The target was the 3-hydroxyacyl-[acyl-carrier-protein] dehydratase of Lactobacillus, an enzyme of fatty acid synthesis. Its site combined largely nonpolar helical surfaces with strands and neighboring loops.

Target sequence: MPINAAEIQSKLDCQPSLMLLDQVVVLDKDKQIIAQKSVSANEIYFQGHFPNNPVMPGVLLIESMVEAAKLMWDEPDLVLTQVKRGRFREMVKPGMQLTIKVIAKEKYSCQAEVLIAEKKACTADLSFRTE

Starting design, a helical minibinder of 78 residues: NFELWLKRQIKIMLLVFASSLEEMDEEEAKKEFNAQVDELLEYWANEFEKAGIDAKELFKRIEKKMEEVVKEIEEENQ

All structures were modeled, and every effect on binding is a prediction drawn from them, not a measurement. Each variant was compared with its parent, the best design up to that point.

The first variant combined Q9Y and I12F in helix 1. Q9 had rested against target V59 and hydrogen-bonded to E63, while I12 lay against target V59, I62 and E63. The variant was predicted to bind far less avidly than the parent. It could not be placed reliably on the target, perhaps because one or both rings were too bulky.

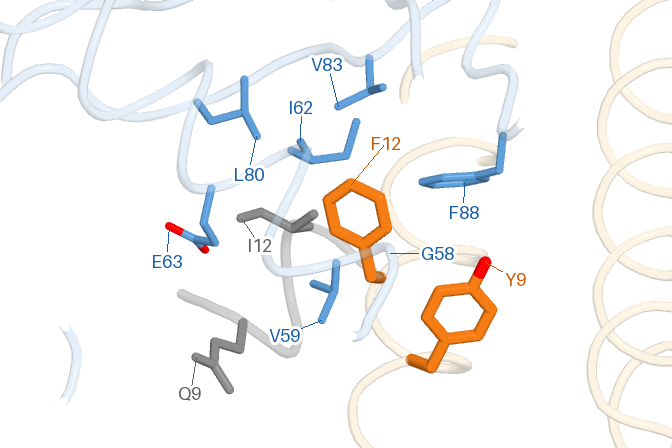
Q9Y and I12F near target V59, I62 and E63, with old side chains gray, new ones orange and target residues blue. In every panel, a dashed line is a polar contact in that particular model; the text counts only contacts that most of the models share.

L15I altered a leucine that lay along the target strand from L80 to V83. In the model, this variant engaged the target far less strongly than the parent did. I15 no longer reached target V83, and binder K11 lost its hydrogen bond to the target's L80 backbone. Branching closer to the main chain probably spoiled the fit along the strand.

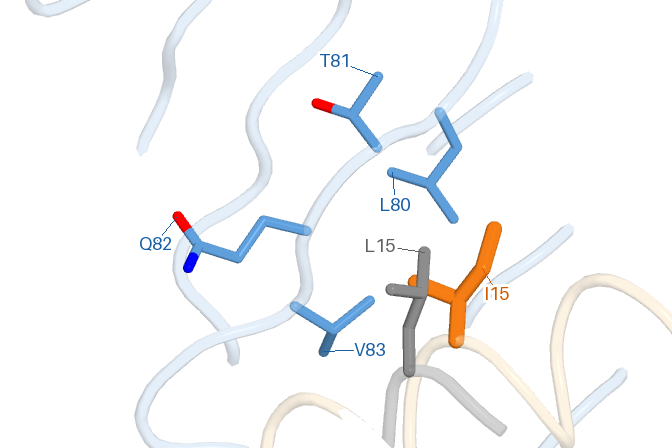
L15I beside target L80, T81, Q82 and V83.

Q9H, S19Y and Q36D came together. Q9 had contacted target V59 and E63, S19 the target's R85 backbone, and Q36 target F88. This binder was predicted to underperform the parent. In a shifted pose, H9 kept only target V59, Y19 leaned on target K84 and R85, and D36 made no lasting contact. Any of the replacements could have contributed.

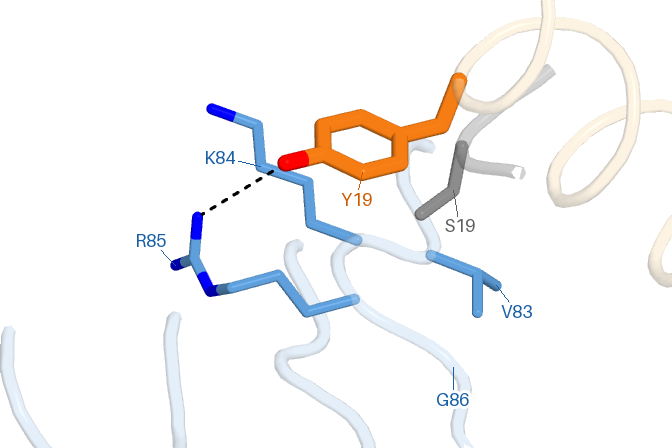
S19Y beside target V83, K84, R85 and G86.

The next variant carried S19L, E23D and E47R. S19 and E23 had hydrogen-bonded to the target's R85 backbone, E23 also formed a salt bridge with target R87, and E47 grazed target I44. Predicted affinity fell sharply. No dependable pose emerged, leaving crowding at position 19 and the shorter acid at 23 as possible explanations only.

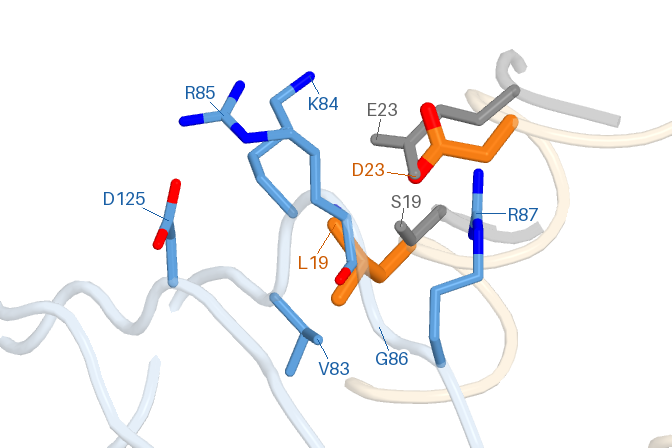
S19L and E23D, laid onto the parent's pose, near target V83, R85 and R87.

E32Q replaced a helix 2 glutamate that rested on target F88. The variant appeared, in the model, to bind more strongly than the parent, and became the new parent. Q32 still rested on that ring, so the contacts did not explain the gain. A neutral amide may be cheaper than a carboxylate to shield from water beside an aromatic group.

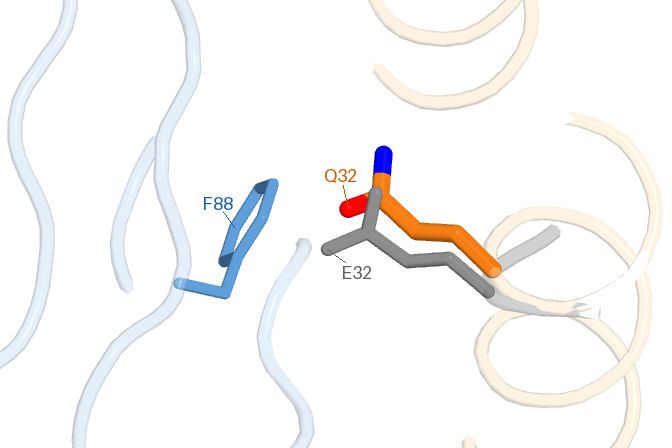
E32Q beside target F88.

K11R and E42D were then paired. K11 had hydrogen-bonded to the target backbone at L80, and E42 to that at H49 and F50. The variant was expected to bind about as well as the parent and was set aside. R11 kept its bond and touched target V79, but approached the like charge of target R129. D42 bonded to target H49 and left F50. Gains and losses may have balanced.

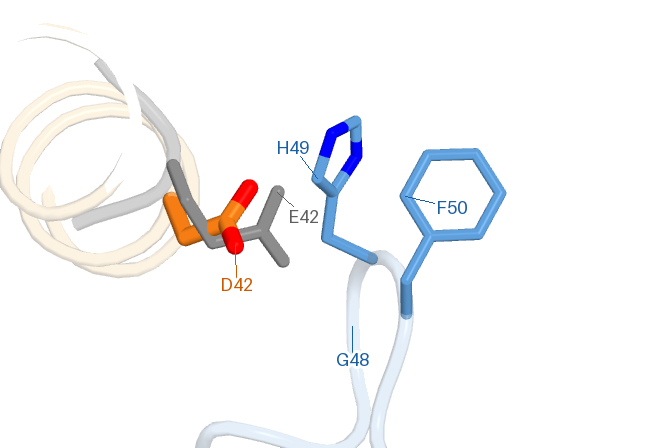
E42D beside target G48, H49 and F50.

S19I and E76L replaced a serine that now bonded to the target's V83 backbone and a helix 3 glutamate paired with target R129. Modeled engagement was far weaker than the parent's. The binder found no reliable placement; a branched side chain in a tight space, loss of the salt bridge, or both could have been responsible.

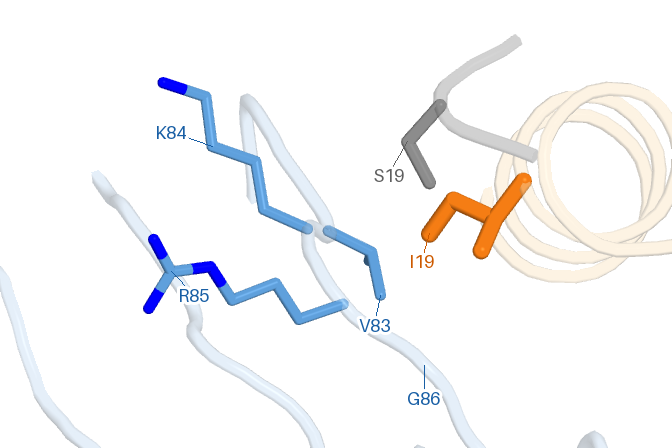
S19I near target V83, K84, R85 and G86.

E23K reversed the charge of the residue that held target R85 and R87. The binder with this replacement was predicted to underperform the parent. K23 bonded to the target's G86 backbone but sat near R87, so an attraction had probably become a repulsion.

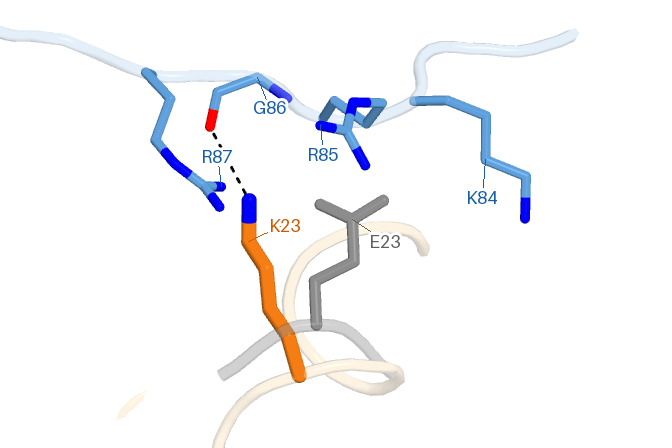
E23K near target R85, G86 and R87.

I12H put a polar ring where isoleucine had met target V59, I62 and E63. Computed affinity was essentially unchanged, and the parent was retained. H12 lay against target V66 and L80 instead, while binder V16 picked up target I62, a redistribution that may have offset the loss.

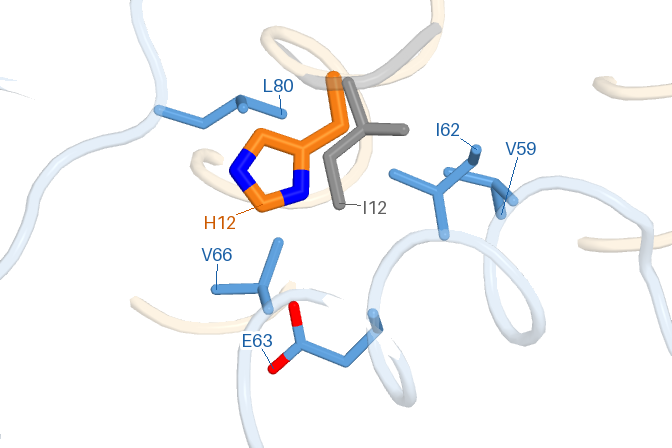
I12H among target V59, I62, E63, V66 and L80.

Q9W was combined with L15I. In this parent, Q9 contacted target L60 and E63, and L15 spanned target L80 to V83. The prediction suggested much weaker binding. The pose moved, W9 settled on target L18 and L60 without bonding to E63, and I15 again missed target V83. Given its effect alone, L15I may have sufficed to cause the decline.

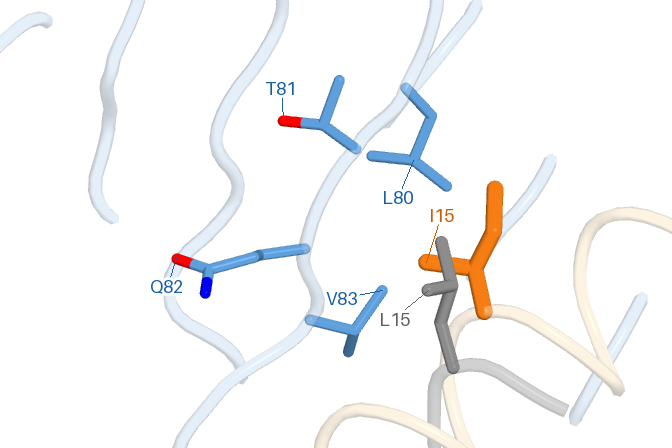
L15I along target L80 to V83.

A45H enlarged a helix 2 residue that had no consistent contact with the target. The variant was predicted to bind about as avidly as the parent and was not kept. H45 reached target H49, but binder Q32 and L40 lost target F88 and V59, respectively, possibly canceling any benefit.

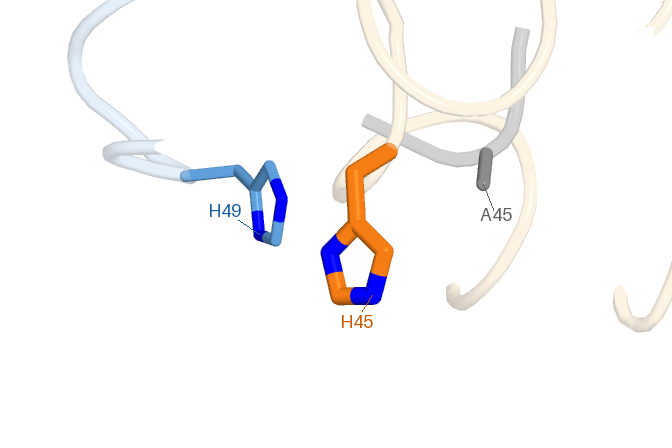
A45H beside target H49.

E42Q neutralized the glutamate that bonded to the target's H49 and F50 backbone. In the model, this variant engaged the target about as strongly as the parent, which stayed in place. Q42 merely brushed target F50, suggesting that those hydrogen bonds had brought little net benefit.

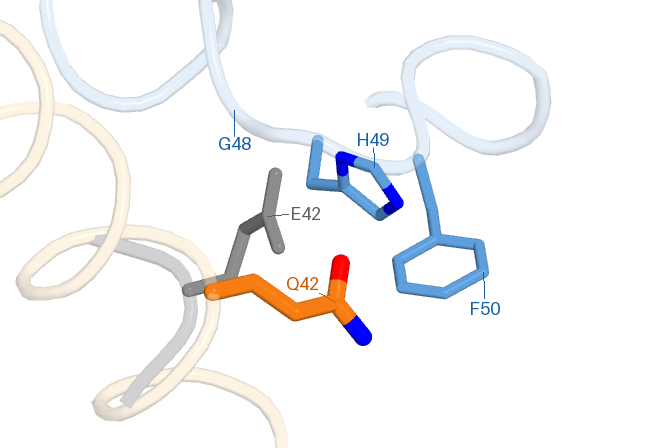
E42Q near target G48, H49 and F50.

L15F and E42F placed aromatic rings at the positions facing target L80 to V83 and target H49 and F50. The resulting binder was computed to underperform the parent. F15 kept the strand contacts and F42 lay on target F50, but binder S19 and E23 lost their bonds to the target backbone at V83 and R85. A larger residue at 15 may have nudged helix 1, although its effect was not isolated.

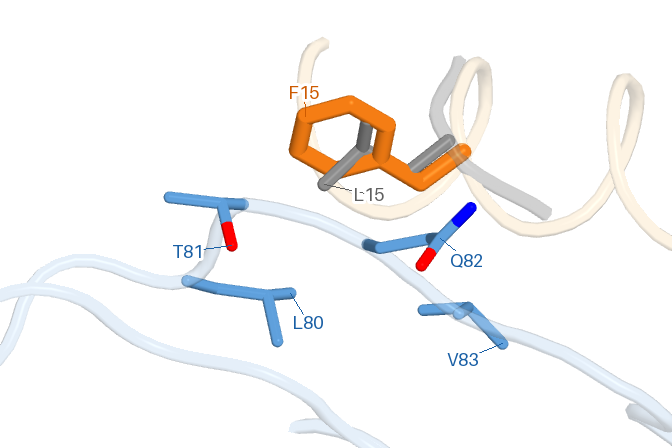
L15F against target L80, T81, Q82 and V83.

S19G, L41I and Y43L followed. S19 had bonded to the target's V83 backbone, L41 had no stable partner on the target, and Y43 lay on target I44, Y45 and L60. Predicted affinity was about the same, so the parent remained. L43 met target Y45, F46, P57 and L60, G19 skimmed target V83, and I41 stayed uninvolved. This nonpolar patch apparently did not require an aromatic partner.

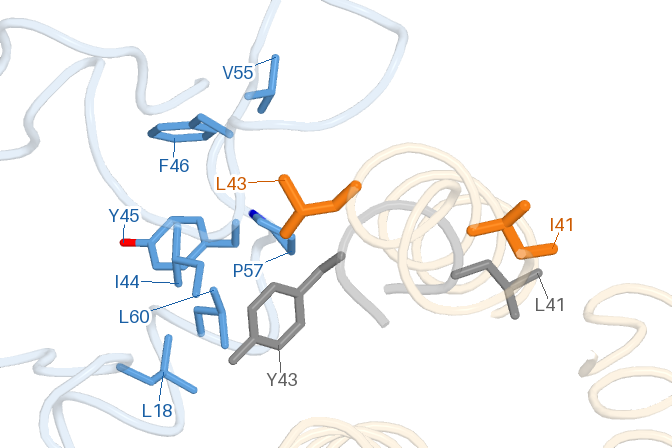
Y43L and L41I, with target I44, Y45, F46, P57 and L60.

K11R, E42D and Y43L were brought together at residues that had contacted, respectively, the target's L80 backbone, its H49 and F50, and its I44, Y45 and L60. The model indicated stronger binding, and this variant became the parent. R11 added target V79, D42 lay against target G48 and H49 and bonded to the latter's backbone, and L43 covered target I44 and L60. Each replacement had appeared in a neutral variant, so the gain may have depended on their combination, perhaps because shorter neighbors at 42 and 43 seated helix 2 better.

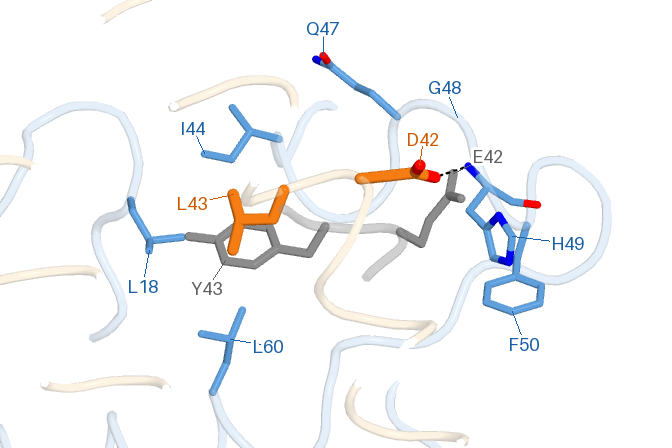
Y43L and E42D near target I44, G48, H49 and L60.

Q9H and S19G were made in this parent, where Q9 bonded to target E63, and S19 touched target V83 and bonded to the target's R85 and G86 backbone. The variant was predicted to bind more avidly, and both replacements were kept. H9 retained the bond to target E63 while adding contact with V59 and L60. G19 scarcely met target V83, and binder E23 regained its bond to the target's R85 backbone. Histidine may have joined packing to hydrogen bonding while glycine made room, but neither was tested alone.

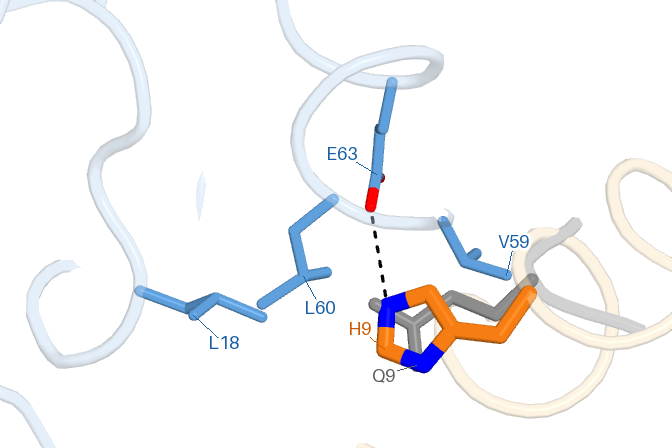
Q9H among target L18, V59, L60 and E63.

This last variant was the best overall, carrying Q9H, K11R, S19G, E32Q, E42D and Y43L. It was predicted to bind far better than the starting design, through a confidently modeled interface.

Final sequence: NFELWLKRHIRIMLLVFAGSLEEMDEEEAKKQFNAQVDELLDLWANEFEKAGIDAKELFKRIEKKMEEVVKEIEEENQ

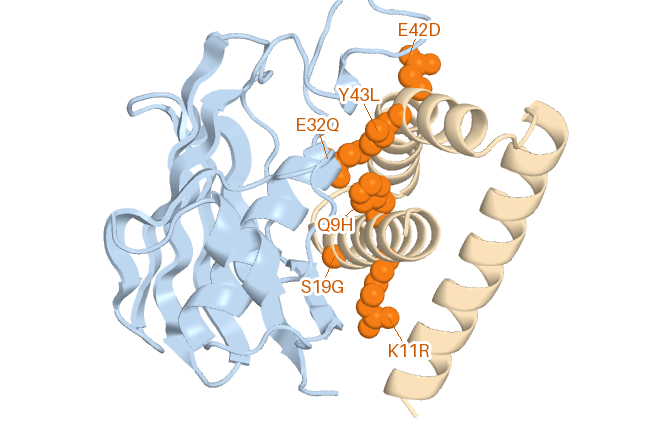
The final complex, with the target pale blue, the binder pale orange and side chains that differ from the start as orange spheres.

The predictions favored a binder anchored by helices 1 and 2. On helix 1, they favored leucine at 15 against the target strand, glutamate at 23 opposite target R87, and a residue at 9 able to hydrogen-bond to target E63, best of all histidine alongside glycine at 19. Position 12 accepted isoleucine or histidine, while binder W5 and V16, never varied, covered target L18 and target V83 and F88, respectively. On helix 2, they favored neutral glutamine at 32 beside target F88, and aspartate at 42 with leucine at 43 when accompanied by arginine at 11 on helix 1.

The clearest things to avoid were isoleucine at 15 and lysine at 23. Every variant with a bulky residue at 19, tyrosine or tryptophan at 9, or phenylalanine at 12 or 15 was also predicted to bind less well, though each carried other replacements too.